# Designing a minibinder against a bacterial ThiS family protein

The starting design was a helical minibinder of 92 residues, set against a bacterial ThiS family protein. All structures and binding outcomes here came from computational prediction, and none was measured experimentally.

Target sequence: MSIEVEISPVFARYADNQVSVTVKGKTVGECLQDLVRQHPDLKKIILTREGKLQHSFDVFINGENAYPGEMEKPVRDGDKIHVVLLIHGG

Starting binder: HLTKEEQFMILSAKAKKEGSADPLIKFIGNRKTPKEVIRFGLLAIEFALNNLLIGLSRKEQKETLFEFAKKIKDEKKRKIFERLIEQIFKRR

Here is the predicted structure of the unmutated complex.
């Protein structure tokens, strides 16, 4: 199963200067865990200590915001997950 | 032989220097697929909120992003971009 995670170029240096990383998983949460396994420096940036999405980020699946409950949302082969940093989110 | 991501980063620096999202909006309007419009649309909204629209209220930020959308001539691409704005701002 092959999913692409698109990250902000601001954080590309923590993913070997990549903005798109191929991951495996059946849910958004599994995909993000595989992402941080491949690029450990992203873990504290994107995930809380409890393994949840940091509040400063939104996740989109194929252009649809996955909030709420994003970590449990199913994904399928060929999906694109976009991790978006929203510093001004309220 | 720049990738589209590298081109976006160069245009982002131009946009910040000029204080205008126009280079990014034009770039989005030139994308050929809906997937590329989604990808670079999200990056452009992220960049604008974090670099160009600092200090505006949340309402003003949303309104300004819709003004950027009006500059996208292709109706399908414009609607994609508008939908991204709505989904970013419907969260809290």
């Amino acid at each position: 199963m092959s999913i692409e995670v698109e990250i902000s170029p601001v954080f590309a240096r923590y993913a070997d200067n990549q903005v798109s990383v191929t991951v495996k998983g059946k849910t958004v949460g599994e995909c993000l865990q595989d992402l941080v396994r491949q690029h450990p420096d992203l873990k504290k940036i994107i995930l809380t200590r409890e393994g949840k999405l940091q509040h400063s980020f939104d996740v989109f699946i194929n252009g649809e915001n996955a909030y709420p409950g994003e970590m449990e949302k199913p994904v399928r082969d060929g999906d694109k997950i976009h991790v978006v940093l929203l510093i001004h989110g309220g | 032989h720049l990738t589209k991501e590298e081109q976006f980063m160069i245009l982002s620096a131009k946009a910040k220097k000029e204080g205008s999202a126009d280079p990014l909006i034009k770039f989005i309007g030139n994308r050929k697929t809906p997937k590329e419009v989604i990808r670079f649309g999200l990056l452009a909204i992220e960049f604008a909120l974090n670099n160009l629209l600092i200090g505006l209220s949340r309402k003003e930020q949303k309104e300004t992003l819709f003004e950027f959308a009006k500059k996208i001539k292709d109706e399908k691409k414009r609607k994609i971009f508008e939908r991204l704005i709505e989904q970013i701002f419907k969260r809290r």

Helix 3 of the binder lay across the target's strands. Its Leu42 packed against target Phe60, His82 and Val84, Arg39 formed a salt bridge with target Glu6, and Glu46 hydrogen bonded to target Ser8. Helix 5 and the tail covered the target's surface from Phe57 to Tyr67, while helix 1 touched target Pro9 and Val19.

Each trial edited the best binder so far, called the incumbent, and was compared with it.

## Helix 5, the tail and helix 1

Trial 1, Gln87Tyr + Arg91Leu, was strongly disfavored by the calculation. Binder Gln87 had hydrogen bonded to the backbone of target Gly63 and Asn65, and Arg91 had formed a salt bridge with target Asp58. The variant had no reliable placement. Leucine cannot make that bridge and tyrosine is a poor mimic of glutamine, so either edit could have been responsible.

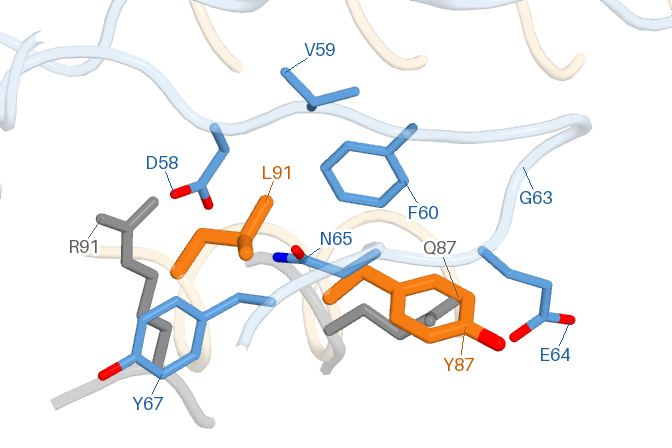
Gln87Tyr + Arg91Leu laid onto the earlier pose near target Asp58, Phe60 and Asn65, with old side chains gray, new ones orange and target residues blue. Only one of the repeated predictions is pictured each time, with dashes for its possible hydrogen bonds; some don't hold up in repeat predictions, and the text doesn't count them.

In trial 2, Leu49Lys + Ile54Pro + Ile85Val + Gln87Asn, predicted affinity was lower. The shorter Asn87 kept its bonds to target Asn65 but lost the one to target Gly63, and binder Leu84 came away from target Phe60. Lys49 met target Leu86, while Pro54 and Val85 made little or no contact. Looser packing around target Phe60 was one possible cause.

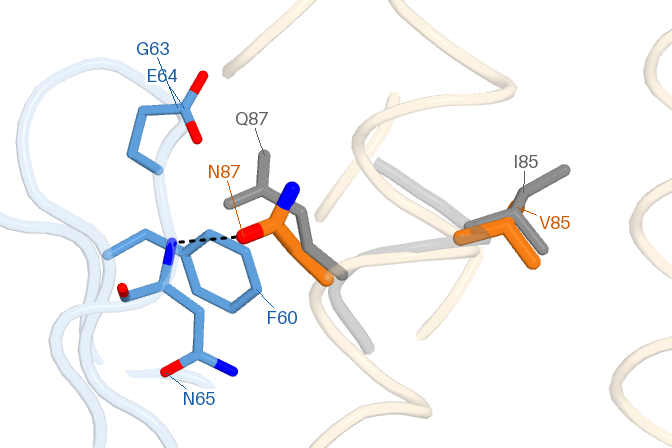
Gln87Asn and Ile85Val with target Phe60, Gly63, Glu64 and Asn65.

Trial 3, Glu5Met + Met9Leu + Leu49Ile, was predicted to boost binding, and all three edits entered the incumbent. Binder positions 5 and 9 still touched target Val19 and Pro9, respectively, and Ile49 only grazed the target. Methionine may have suited the nonpolar valine better than a charged glutamate did, but the contacts did not explain the gain.

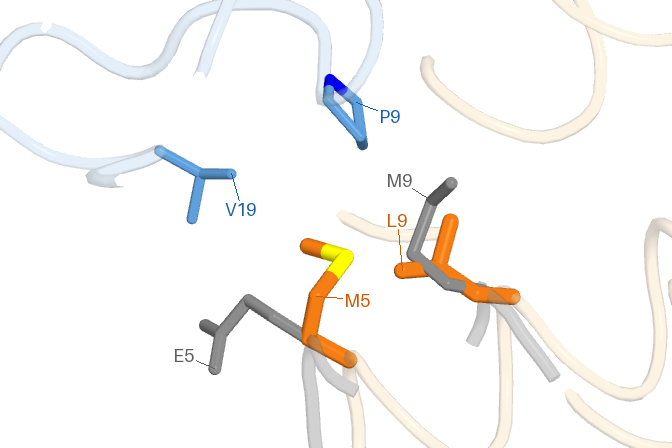
Glu5Met and Met9Leu with target Pro9 and Val19.

## Around the target's C-terminal tail and central strands

The calculation favored trial 4, Ala48Gly + Ile88Ala, and both edits were kept. Binder position 48 had no stable target contact either way. Ile88 had packed against target Phe60 and Leu86, whereas Ala88 made a backbone hydrogen bond to target His88. Binder Gln61 and Phe89 also gained contact with that histidine, and Gln61 bonded to the backbone of target Gly89. The smaller side chain may have let the target's tail settle against the binder.

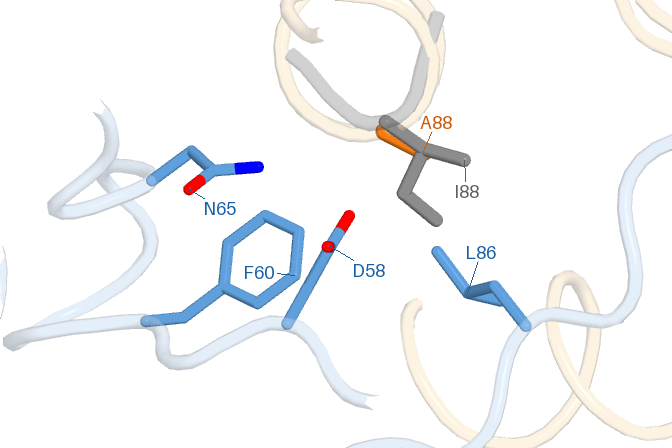
Ile88Ala with target Asp58, Phe60, Asn65 and Leu86.

Trial 5, Arg39Phe + Leu42Arg + Arg91Asn, gave a far lower predicted affinity. No trustworthy pose emerged. The edits removed the arginines that paired with target Glu6 and Asp58, and put a charge where leucine had packed against target Phe60 and His82. Any of these could have been costly.

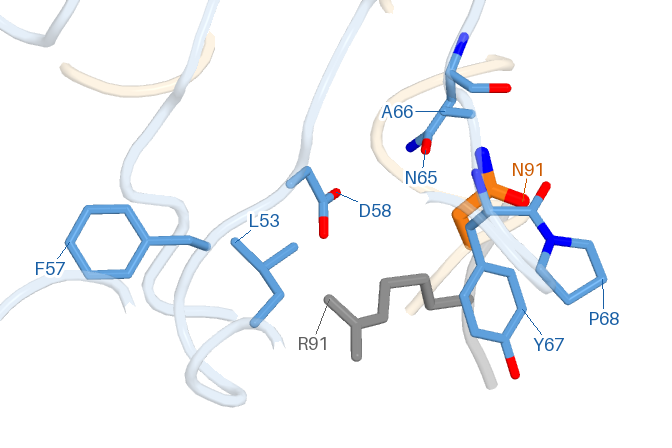
Arg91Asn laid onto the earlier pose near target Phe57, Asp58 and Tyr67.

Trial 6, Leu9Met + Ala88Val, was predicted to diminish binding. Met9 touched target Pro9 just as leucine had. Val88 regained packing against target Phe60 and Leu86 but lost the backbone bond to target His88, and binder Arg58 and Phe89 lost contact with that histidine. This partly reversed trial 4, suggesting that engaging the target's tail was worth more than the extra packing.

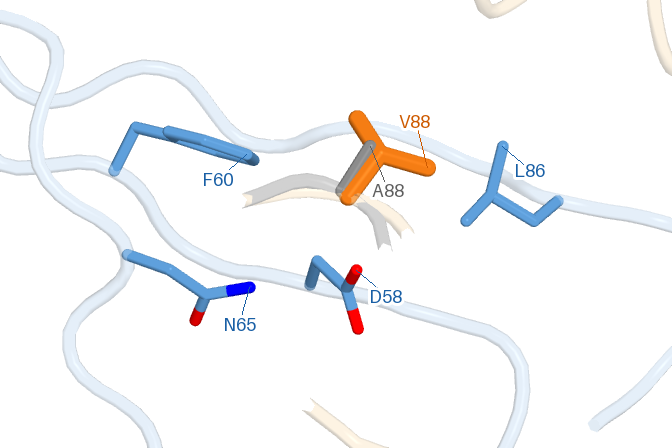
Ala88Val with target Phe60, Asn65 and Leu86.

Predicted affinity fell sharply in trial 7, Leu42Tyr + Glu46Val. The variant could not be placed with confidence. Tyrosine may have been too large for leucine's seat against target Phe60 and His82, and valine could not reproduce Glu46's hydrogen bond to target Ser8.

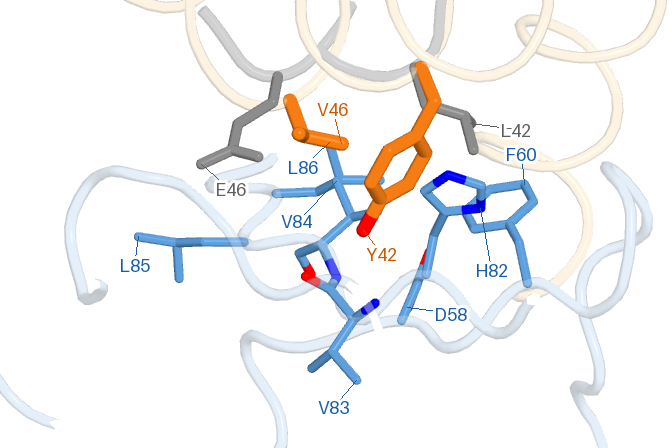
Leu42Tyr + Glu46Val laid onto the earlier pose near target Phe60, His82, Val84 and Leu85.

Trial 8, Met5Pro + Phe89Met + Arg91Ala, was heavily disfavored by the calculation. The pose shifted. Binder Pro5 and Met89 lost the contacts their predecessors had made with target Pro9 and His88, respectively. Ala91 only brushed target Tyr67, without arginine's salt bridge to target Asp58 or its bonds to the target backbone. With three separate sites weakened, no single cause stood out.

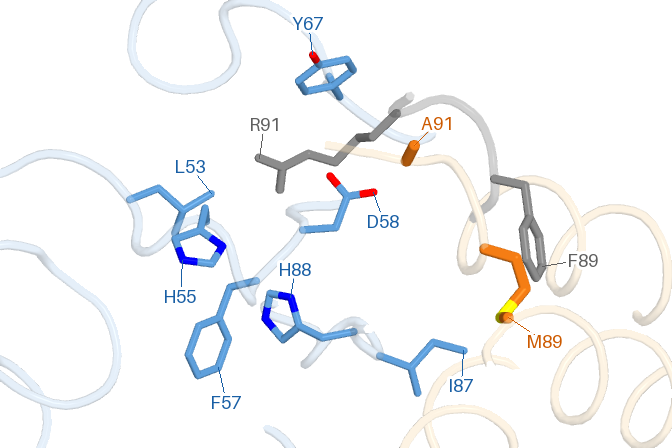
Arg91Ala and Phe89Met with target Phe57, Asp58, Tyr67 and His88.

Trial 9, Ile49Val + Leu56His, left predicted affinity essentially unchanged, and the incumbent stayed. Val49 touched target Leu86 and Ile87 as well as the His88 that isoleucine had reached. His56, like leucine, merely skimmed target Gly89 and Gly90. Binder Gln61 gained a hydrogen bond to target His88, but the added contacts brought no clear benefit.

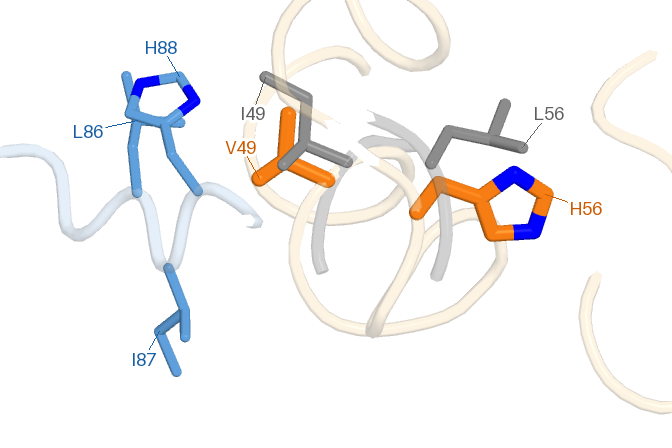
Ile49Val + Leu56His with target Leu86, Ile87 and His88.

## The end of helix 3 and the target's Pro9 loop

Predicted affinity was higher in trial 10, Ile28Val + Asn30Glu + Asn50Leu + Arg92Pro, and all four edits were carried forward. Binder positions 28 and 30 lay away from the interface. Leu50 gave up asparagine's hydrogen bonds to the backbone of target Leu85 and Ile87, barely reaching the latter. Pro92 packed against target Tyr67, where Arg92 had by then lost stable contact, and binder Lys90 joined it. Proline often packs well on aromatic rings and may have steadied the binder's tail, though its effect was not isolated.

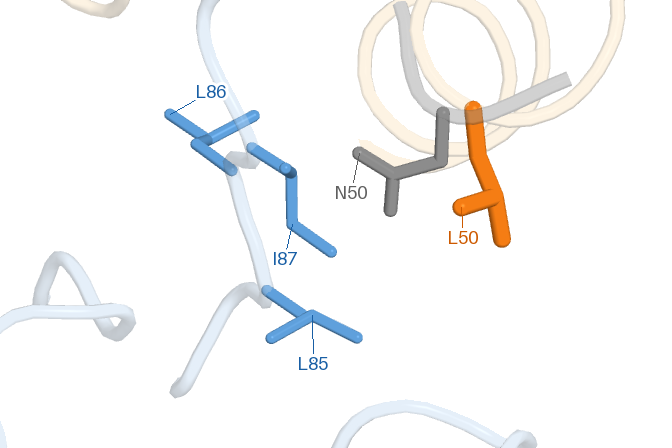
Asn50Leu with target Leu85, Leu86 and Ile87.

Trial 11, Leu42Tyr + Ile54Ala + Ser57Gln, was predicted to diminish binding greatly. Its pose was uncertain. Ile54 had packed against target Ile87, and Ser57 had hardly touched target Gly90. The tyrosine, shared with trial 7, again pointed to crowding near target Phe60, although trimming Ile54 could also have mattered.

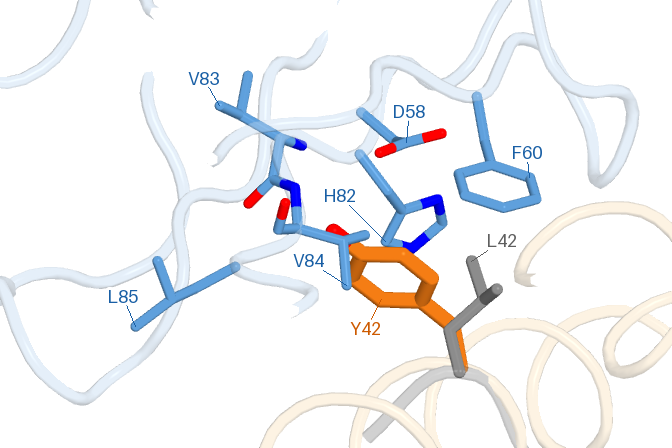
Leu42Tyr laid onto the earlier pose near target Phe60, His82 and Val84.

The calculation strongly disfavored trial 12, Met5Arg + Phe47Trp + Arg83Asn. It found no dependable complex. Binder Met5 and Phe47 had both rested on target Pro9, so the edits brought charge and extra bulk to a small nonpolar patch. Asn83 also could not replace arginine's salt bridge with target Glu64.

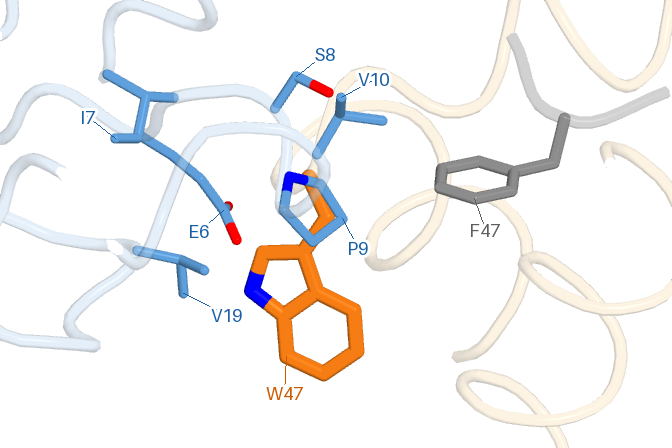
Phe47Trp laid onto the earlier pose near target Ser8, Pro9 and Val10.

For trial 13, Phe47His + Leu50Phe, predicted affinity was much lower. The more polar His47 scarcely touched target Pro9. Phe50 gained contact with target Leu85, but binder Glu46 came off target Val84 and Ile54 came off target Ile87. The new ring may have displaced its neighbors while histidine weakened the hold on the proline.

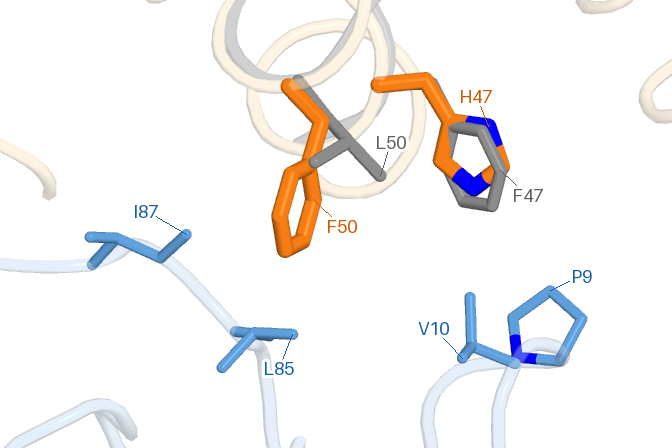
Phe47His + Leu50Phe with target Pro9, Val10, Leu85 and Ile87.

## Helix 5 between the target's Asn65 loop and tail

Trial 14, Leu9Pro + Gln87Asn, was disfavored by the calculation. The binder's new proline lost leucine's contact with target Pro9 and may have distorted helix 1, since proline lacks a backbone hydrogen bond donor. Asn87 kept the bonds to target Asn65 and added one to target Glu64, so its contacts offered no obvious reason for the loss.

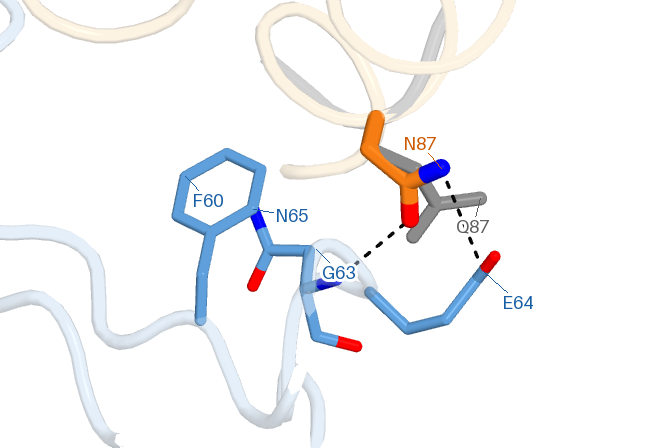
Gln87Asn with target Phe60, Gly63, Glu64 and Asn65.

Trial 15, Arg39Asn + Gln87Met, was predicted to diminish binding severely. No convincing pose was found. Asn39 removed a possible repulsion from target Lys80, but also the salt bridge with target Glu6. Met87 lacked the amide that had bonded to the backbone of target Asn65. The loss of either polar link could have contributed.

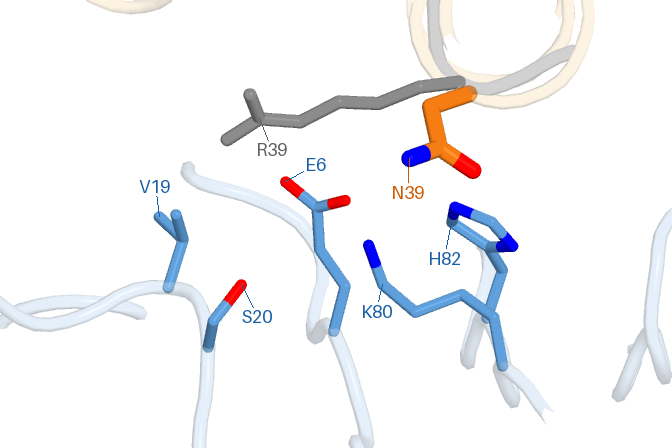
Arg39Asn laid onto the earlier pose near target Glu6, Lys80 and His82.

With Arg58Gln + Ala88Gly, trial 16 had a far lower predicted affinity. The binder had no well-defined placement. Arg58 and Ala88 had both engaged target His88. Glycine can still make backbone bonds, but its flexibility may have loosened helix 5, so shrinking position 88 further was not necessarily helpful.

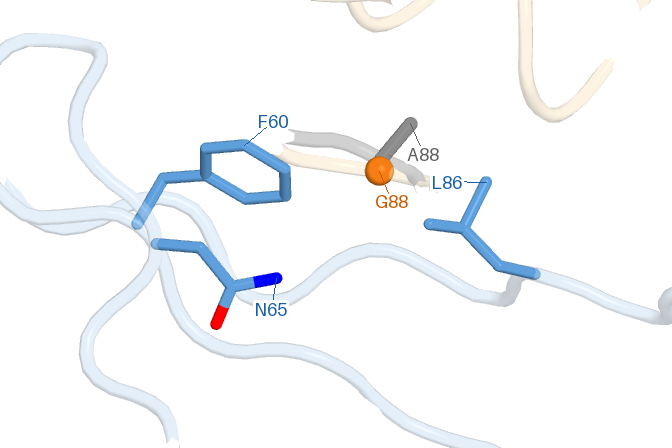
Ala88Gly laid onto the earlier pose near target Phe60, Asn65 and Leu86.

The calculation disfavored trial 17, Ile54Thr + Gln87Glu. Thr54 lost isoleucine's packing against target Ile87, and binder Phe47 left target Pro9. Glu87 retained the bonds to target Asn65 but brought a negative charge beside target Glu64, which may have added a penalty.

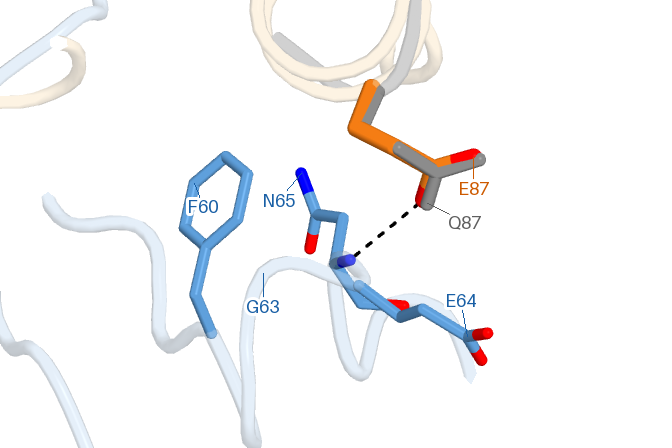
Gln87Glu with target Phe60, Gly63, Glu64 and Asn65.

Predicted affinity was lower in trial 18, Gly48Ala + Gln87Glu + Pro92Arg. Ala48 had no stable target contact, and Glu87 again sat against target Glu64. Arg92 lost proline's packing on target Tyr67, consistent with the reading of trial 10, although the accompanying edits prevented a clean test.

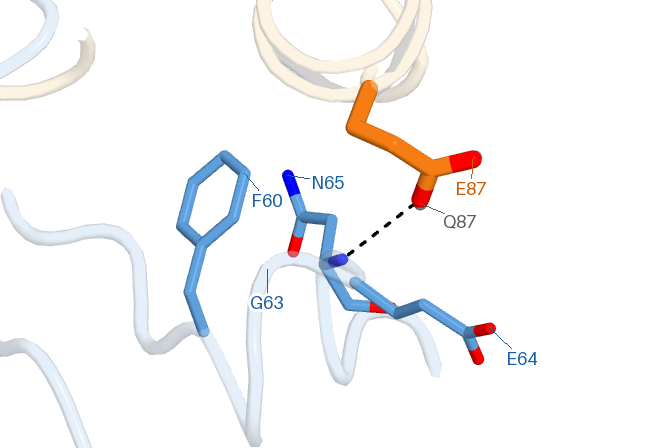
Gln87Glu beside target Phe60, Glu64 and Asn65.

Trial 19, Gln87Glu + Ala88Met + Pro92Arg, was predicted to diminish binding substantially. Glu87 still bonded to target Asn65, and Arg92 again missed target Tyr67. Met88 reached target Phe60 and Val84 but lost the backbone bond to target His88, while binder Gln61 released the target's tail. Trial 18 shared the other two edits and lost less, which implicated bulk at position 88, though the two also differed at position 48.

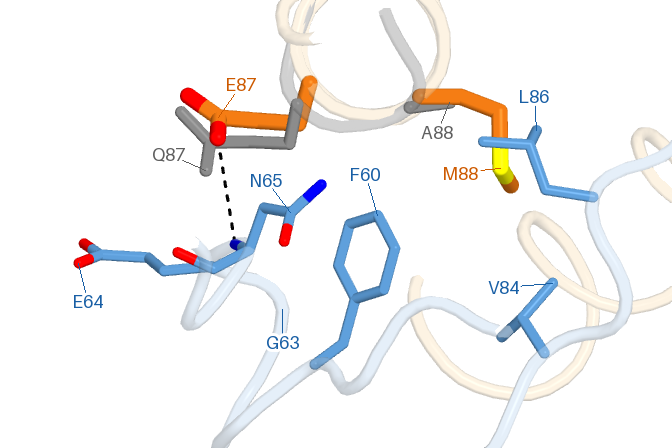
Gln87Glu and Ala88Met with target Phe60, Asn65, Val84 and Leu86.

## What this target wants from a binder

The best design overall came from trial 10 and carried Glu5Met + Met9Leu + Ile28Val + Asn30Glu + Ala48Gly + Leu49Ile + Asn50Leu + Ile88Ala + Arg92Pro. Its predicted affinity was far higher than that of the start, and its interface was modelled with confidence.

Final binder: HLTKMEQFLILSAKAKKEGSADPLIKFVGERKTPKEVIRFGLLAIEFGILNLLIGLSRKEQKETLFEFAKKIKDEKKRKIFERLIEQAFKRP

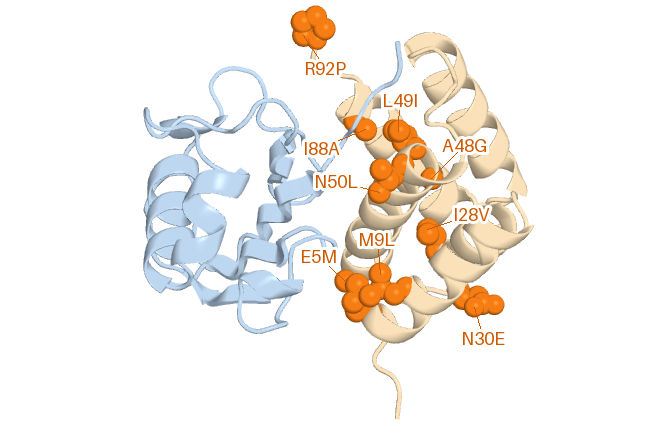
The whole final complex, with the target pale blue, the binder pale orange and side chains that differ from the start as orange spheres.

Every trial combined edits, so these preferences remain inferences. At the center, the predictions favored a medium-sized nonpolar residue, binder Leu42, against target Phe60 and His82, with Glu46 bonding to target Ser8. They favored binder Arg39, Arg83 and Arg91 opposite target Glu6, Glu64 and Asp58, respectively, and the neutral amide of Gln87 against the target's Asn65 loop.

Around that core, they favored nonpolar cover for target Pro9 from binder Met5, Leu9 and Phe47, with Ile54 on target Ile87 and Pro92 on target Tyr67. Alanine was preferred at binder position 88, apparently leaving room for target His88 to meet binder Arg58, Gln61 and Phe89.

The predictions disfavored variants that removed those salt bridges, put tyrosine or arginine at binder position 42, replaced Gln87 or Phe47, or introduced proline into helix 1. They also disfavored variants with glycine or a larger side chain in place of Ala88, even when the added bulk made new hydrophobic contacts.